# Side chain by side chain: a nanobody against FliT

The starting design was a 123-residue nanobody, a single antibody domain, with no reliably predicted position on its target, the bacterial flagellar protein FliT. All structures and outcomes described here are computational predictions, and none has been checked at the bench.

FliT sequence: MQDQQQFEQLMLQYNQLKNGAEEIKRMIEIEDFDSAMTMLKSRESLFLSCKCMRKYLELTEEQEKELNVLLEELKSLELSNIELLQSGMKQVQMELKRSQQAEKIQQAYDFDESQRGSIINYSD

Starting nanobody: DVQLVESGGGLVQPGGSLRLSCVASGFRFQLFGMGWVRQAPGKGLEWVSYISRADDTEYADSVEGRFAISRDNAKNTLYLQMNRLKPEDTAVYYCAKEYLVWADDIEDSLDIAGQGTQVTVSS

A model of the two together, with the target as the first chain:
């Protein structure tokens, strides 16, 4: 078994995940949360593949150091993306609720005016 | 605050079945993998099962073919269907939330937060 060759493949796959995390970050920045979520989920099989490979590799101390640098970079990006996605999706959901409540209030107000057929004055 | 509330445990005879539930709050459930871990009397935590945010599943060798993990993202609920229960399945079962998708071992990526639910398999 070629441990160095398998290590290089593992690093390539983790770099692919890192590049995907940067793309997810760009999707979040433009508030395209649906695409960000879809891409997060689509990468799950690659994460599982990496986990499987790591389970069976016996890494040298040097290989572990190199891998850990990449993993810390990936961890930082992934945690940041997840937090921003959670807060961004929560903010959009709250704004939708406010808009729906405003529509309900306006529809009730419009209905009430059409039913009365009277002069109703208000001042701000 | 992450909250995980396990339920559905109990006393059953060998060969019986139980379905565990875990209701989650304090985070966006659909963004995280989830799992089950258990602690038998006098032993450490043992990983049981995992389900990814894309619904890919994994099982410990000791339970594969007998247990089925599932999730309902609309209800923020994780399930474990346990069939053909054995005395060695006796444990406190904990729901766990994934935080390190890139970890070597699944058990290294899972955090518990609840009190667990007791499963006792005895004649």

Residues are numbered sequentially along each chain, without an antibody numbering scheme. Each variant was built on, and compared with, the best design up to that point, called the template.

## Asp56→Tyr and Trp102→Leu

The first variant combined Asp56→Tyr in the nanobody's second binding loop, CDR2, with Trp102→Leu in the third, CDR3. Without a dependable starting pose, neither old residue had assignable contacts. The modelled interface improved, and this variant became the template.

The nanobody now sat against FliT's helices, with Tyr56 on the target's Leu48 and Leu102 against its Phe47, Leu74 and Lys75. An aromatic ring is plausibly a better neighbour for leucine than a charged carboxylate, and leucine may fit where tryptophan was too bulky. Because the changes came together, neither could take the credit alone.

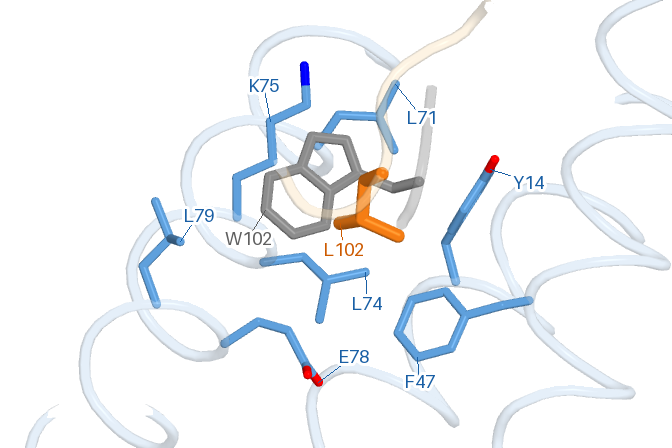
Trp102→Leu, with the old side chain in gray, the new one in orange, and FliT residues including Phe47, Leu74 and Lys75 in blue. Throughout, dashed lines are the polar contacts of just the one model drawn; the description keeps to bonds found in a majority of the models.

## Gln30→Arg

In the first loop, CDR1, Gln30→Arg replaced a neutral residue that rested on FliT's Met37. Predicted affinity fell sharply. The nanobody could no longer be placed with confidence, so no contacts explained the loss, though a longer, charged side chain may be a poor partner for methionine.

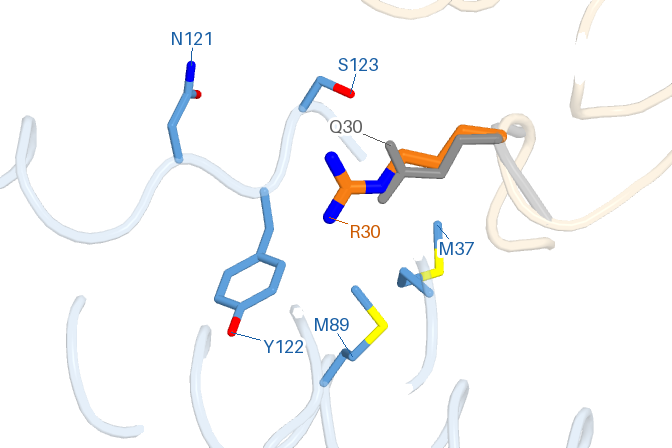
Gln30→Arg, shown with FliT's Met37 and Met89.

## Phe32→Met and Leu102→Tyr

Phe32→Met removed a CDR1 ring that lay against FliT's Ile82 and Gln86, while Leu102→Tyr added a ring beside the target's Phe47, Leu74 and Lys75. This variant was predicted to bind far worse, and its pose was uncertain. Methionine may have lacked the flat packing surface of phenylalanine, or tyrosine may have crowded a site suited to leucine; the pair could not separate these possibilities.

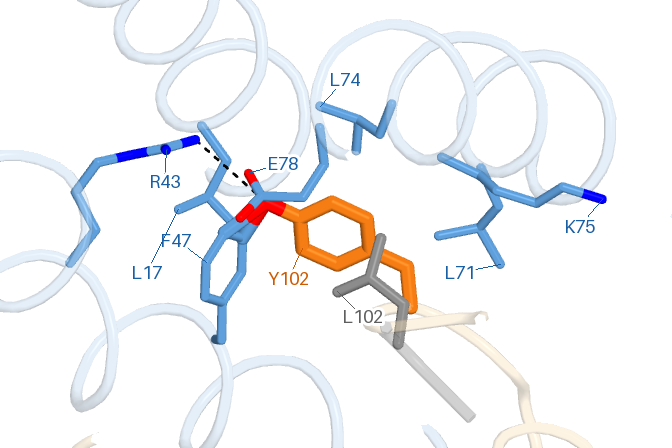
Leu102→Tyr, shown with FliT's Phe47, Leu74, Lys75 and Glu78.

## Leu31→Tyr

The nanobody's Leu31 nestled against Met37, Leu85 and Gln86 of FliT. With Leu31→Tyr, the modelled interface deteriorated severely, and no trustworthy placement remained. This largely nonpolar patch may have had too little room for the ring, or no partner for its hydroxyl.

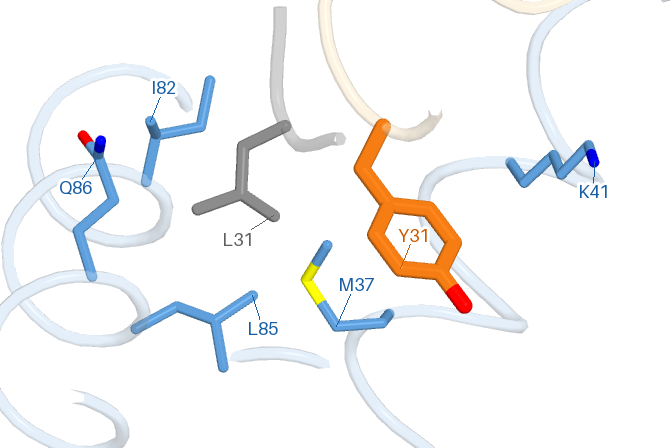
Leu31→Tyr among the target's Met37, Ile82, Leu85 and Gln86.

## Ala54→Lys and Asp104→Gln

Ala54→Lys lengthened a CDR2 residue that sat against FliT's Lys41 and Glu44. Alongside it, Asp104→Gln neutralized a CDR3 residue that formed a salt bridge, a pairing of opposite charges, with the target's Arg54. Together they were predicted to impair binding greatly.

No convincing pose emerged. Crowding next to FliT's Lys41, repulsion between the two lysines and loss of the salt bridge were all possible causes.

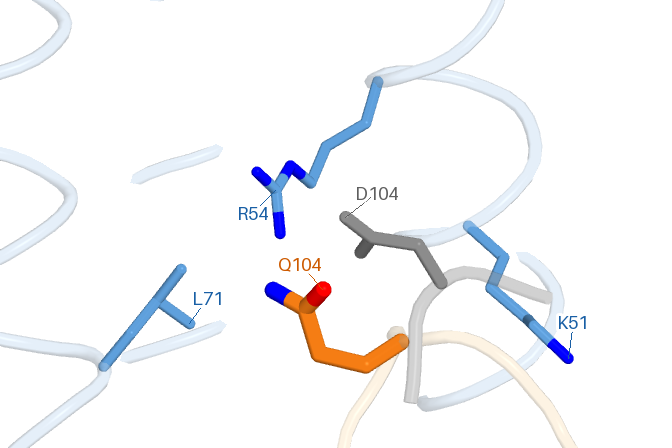
Asp104→Gln, shown with FliT's Lys51, Arg54 and Leu71.

## Glu58→Asn

At the end of CDR2, Glu58→Asn altered a residue that only grazed FliT's Leu48. Predicted affinity fell. Asn58 made no persistent contact with the target, but losing so faint a touch hardly explained the result. The glutamate may have mattered indirectly, through its charge or the shape of the loop.

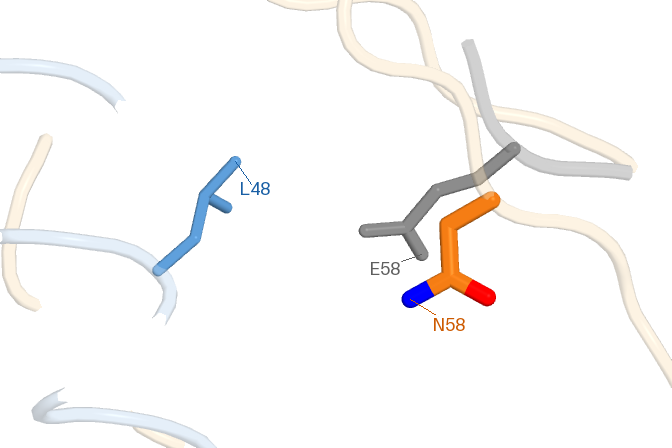
Glu58→Asn, shown with the target's Leu48.

## Arg28→Lys and Ala54→Val

This variant paired Arg28→Lys with Ala54→Val. In CDR1, Arg28 lay along FliT's Gln86 and Met89, hydrogen-bonded to its Gln93 and made a backbone hydrogen bond with Gln86. Ala54 touched the target's Lys41 and Glu44. The variant was predicted to bind worse.

Its position on FliT was unresolved. Both changes look conservative, yet lysine lacks arginine's broad hydrogen-bonding head, and valine branches close to the backbone. Either difference could have been responsible.

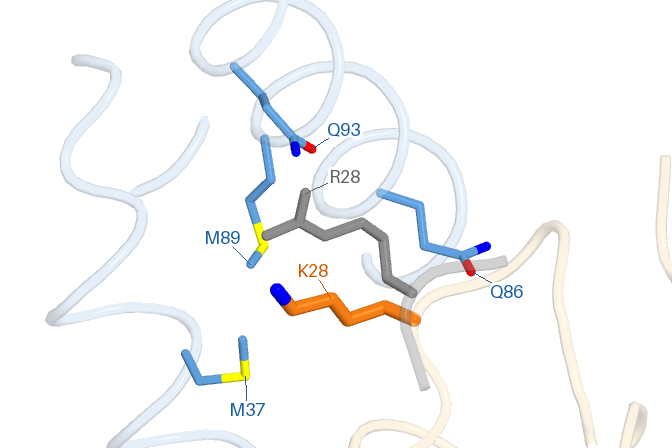
Arg28→Lys, shown with FliT's Gln86, Met89 and Gln93.

## Arg53→Trp

Arg53 in CDR2 leaned on FliT's Leu40 and formed salt bridges with its Glu44 and Glu78. Arg53→Trp was predicted to impair binding severely, and it left the pose in doubt. The likely reason was that a bulky, neutral ring could not replace a flexible positive side chain between acidic neighbours.

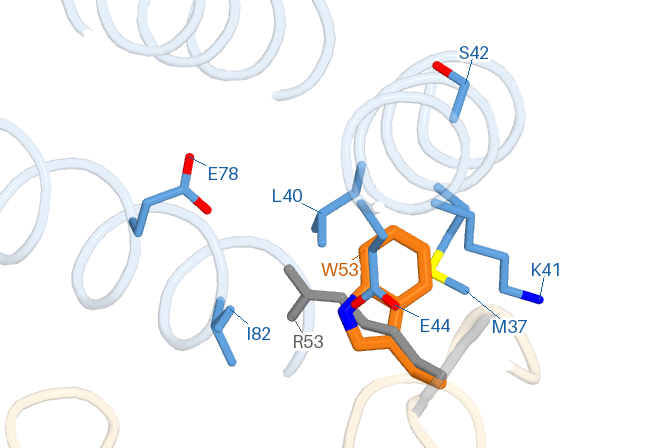
Arg53→Trp, with the variant overlaid on the template's pose near FliT's Leu40, Glu44 and Glu78.

## Leu31→Phe

Leu31→Phe put a ring without a hydroxyl where leucine had met the target's Met37, Leu85 and Gln86. Predicted affinity dropped steeply, and the nanobody had no dependable placement. Since phenylalanine and tyrosine both fared badly, the size or shape of the ring was a likelier problem than tyrosine's hydroxyl.

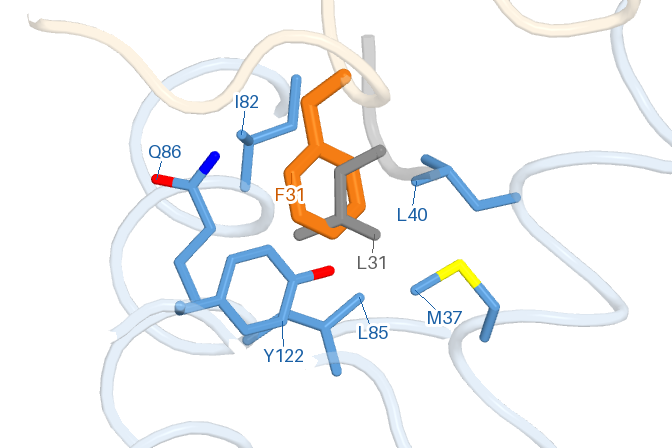
Leu31→Phe among FliT's Met37, Leu40, Leu85 and Gln86.

## Leu102→Asp

Leu102→Asp introduced a negative charge where CDR3 pressed against FliT's Phe47, Leu74 and Lys75. The modelled interface deteriorated.

Of those partners, Asp102 kept only Lys75, although the nanobody's Tyr56 gained a contact with the target's Ser45. A nearby lysine might seem to invite an acid, but no salt bridge appeared. Covering the hydrophobic Phe47 and Leu74 was probably worth more.

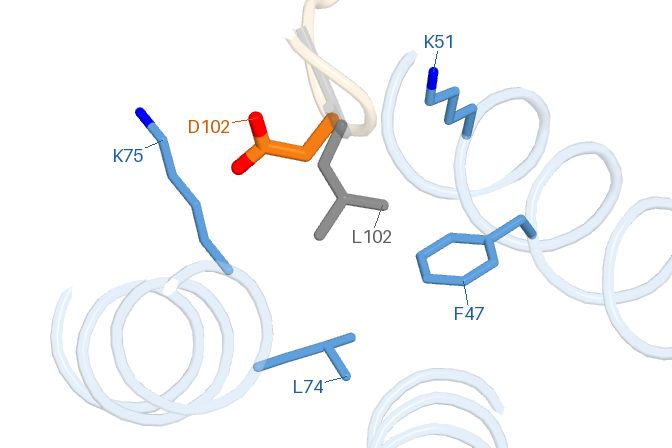
Leu102→Asp, shown with FliT's Phe47, Lys51, Leu74 and Lys75.

## Ala54→Asp

Ala54→Asp changed only the small nanobody residue beside FliT's Lys41 and Glu44. The result was predicted to bind much worse, with no reliable pose to inspect. Aspartate may have been repelled by Glu44, but a simple shortage of space would also fit the paired variants that carried lysine or valine here.

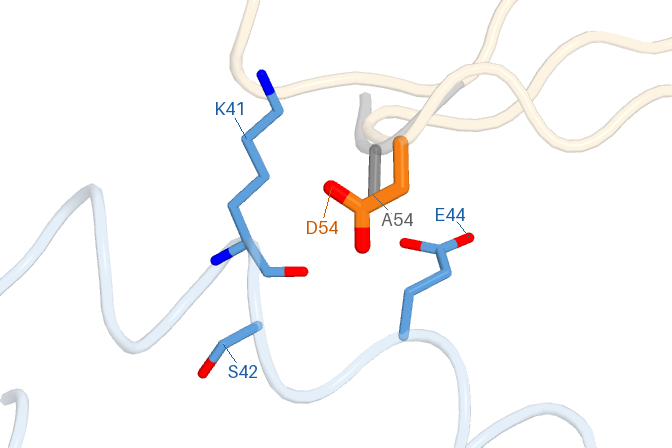
Ala54→Asp beside the target's Lys41, Ser42 and Glu44.

## Gln30→Trp and Ala54→Trp

Gln30→Trp enlarged the residue touching FliT's Met37, and Ala54→Trp enlarged the one touching its Lys41 and Glu44. The modelled interface deteriorated badly, leaving the arrangement of the two proteins unclear. Neither change could be blamed individually, although the outcome was again consistent with a tight fit around the nanobody's Ala54.

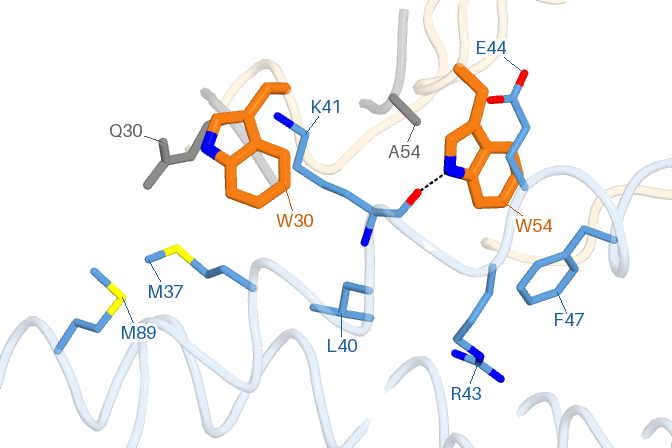
Gln30→Trp and Ala54→Trp, shown with FliT's Met37, Lys41, Glu44 and Met89.

## Asp104→Glu

Asp104→Glu added one carbon to the acidic side chain paired with FliT's Arg54. Predicted affinity was essentially unchanged, and the template kept its aspartate.

Glu104 only brushed the target's Lys51 and Arg54, while the nanobody's Tyr56 picked up a contact with FliT's Ser45. The salt bridge may have contributed little, or the extra packing may have offset its loss.

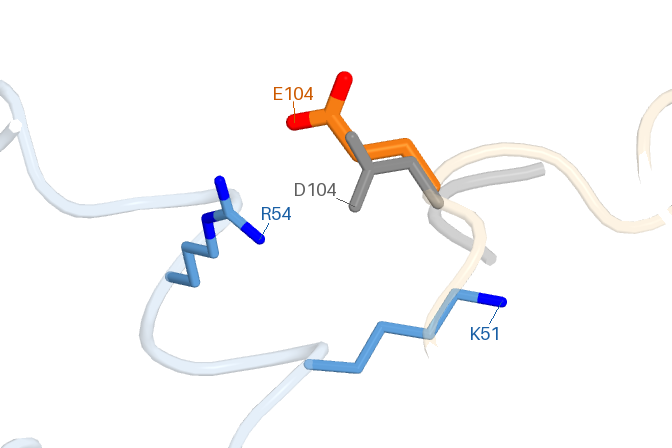
Asp104→Glu, shown with FliT's Lys51 and Arg54.

## Arg53→Lys

Arg53→Lys kept the positive charge on the residue that touched FliT's Leu40 and bridged its Glu44 and Glu78. The variant was predicted to bind better and became the template, with Tyr56 and Leu102 carried along.

Lys53 retained the Leu40 contact and the salt bridge to Glu44, but lost the one to Glu78, so contacts alone did not explain the gain. Taken with the tryptophan result, it suggested that this site prefers a slim, positively charged side chain.

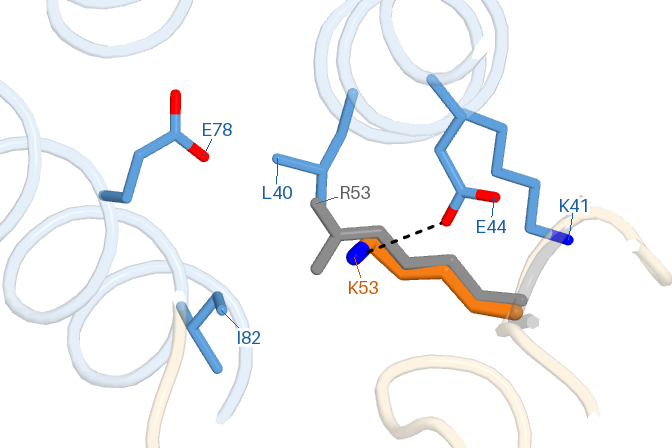
Arg53→Lys among the target's Leu40, Glu44 and Glu78.

## Arg28→Ile

Arg28→Ile put a branched hydrocarbon in place of the arginine that contacted FliT's Gln86, Met89 and Gln93. Predicted affinity rose, and the change was kept.

Ile28 gave up the hydrogen bond to Gln93 but preserved the backbone bond with Gln86, and it lay against the target's Gln86, Met89 and Lys90. Nearby, the nanobody's Gly26 gained a backbone hydrogen bond with Lys90, and its Leu31 reached Met89. A shorter, uncharged side chain may have let CDR1 settle more snugly beside the positive Lys90.

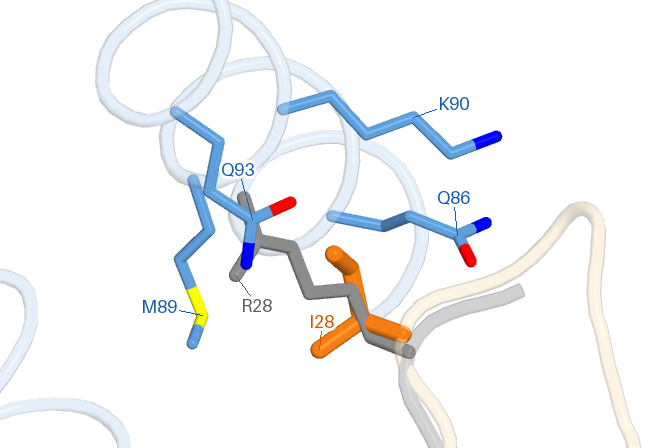
Arg28→Ile, shown with FliT's Gln86, Met89, Lys90 and Gln93.

## Arg28→Ile, Arg53→Lys, Asp56→Tyr and Trp102→Leu together

The best design of the series carried these four changes. It was predicted to bind far better than the start, although confidence in its modelled interface was only moderate.

Final nanobody: DVQLVESGGGLVQPGGSLRLSCVASGFIFQLFGMGWVRQAPGKGLEWVSYISKADYTEYADSVEGRFAISRDNAKNTLYLQMNRLKPEDTAVYYCAKEYLVLADDIEDSLDIAGQGTQVTVSS

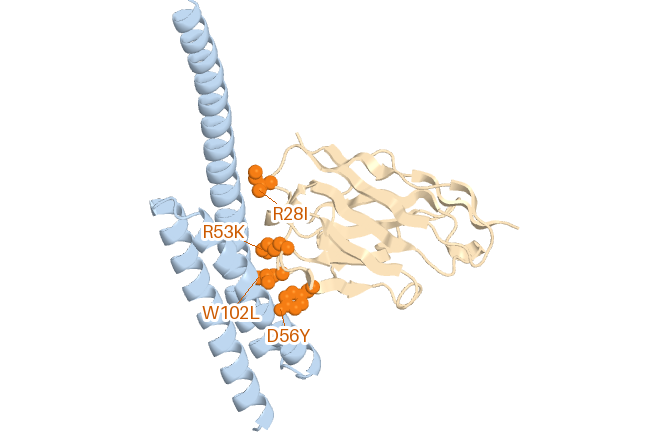
The final complex, with FliT in pale blue, the nanobody in pale orange and the side chains that differ from the start as orange spheres.

## What FliT wants from a binder

The predictions favored two patches of nonpolar packing flanking a charged centre. In CDR1, Ile28, Leu31 and Phe32 covered the FliT helix running through Ile82 to Lys90, supported by backbone hydrogen bonds, while Gln30 and Leu31 met the target's Met37. In the other patch, the nanobody's Leu102 covered FliT's Phe47 and Leu74, its Val101 lay against the target's Lys75, Glu78 and Leu79, and its Tyr56 rested on FliT's Glu44, Ser45 and Leu48. Branched aliphatic side chains did best among those tried at binder positions 28, 31 and 102.

At the centre, the target's Glu44 made a salt bridge with the nanobody's Lys53 and hydrogen bonds with its Ser52 and Ala54. Here the predictions favored a slender positive residue at 53 and a very small one at 54. Toward the edge, either acid served at binder position 104, and glutamate was preferred to asparagine at 58.

The changes to avoid in the binder, on these predictions, were aromatic rings at 31, tryptophan at 53, arginine at 30 and aspartate at 54 or 102. Other enlargements at 54 and rings at 102 also looked unfavorable, though that evidence came only from paired changes.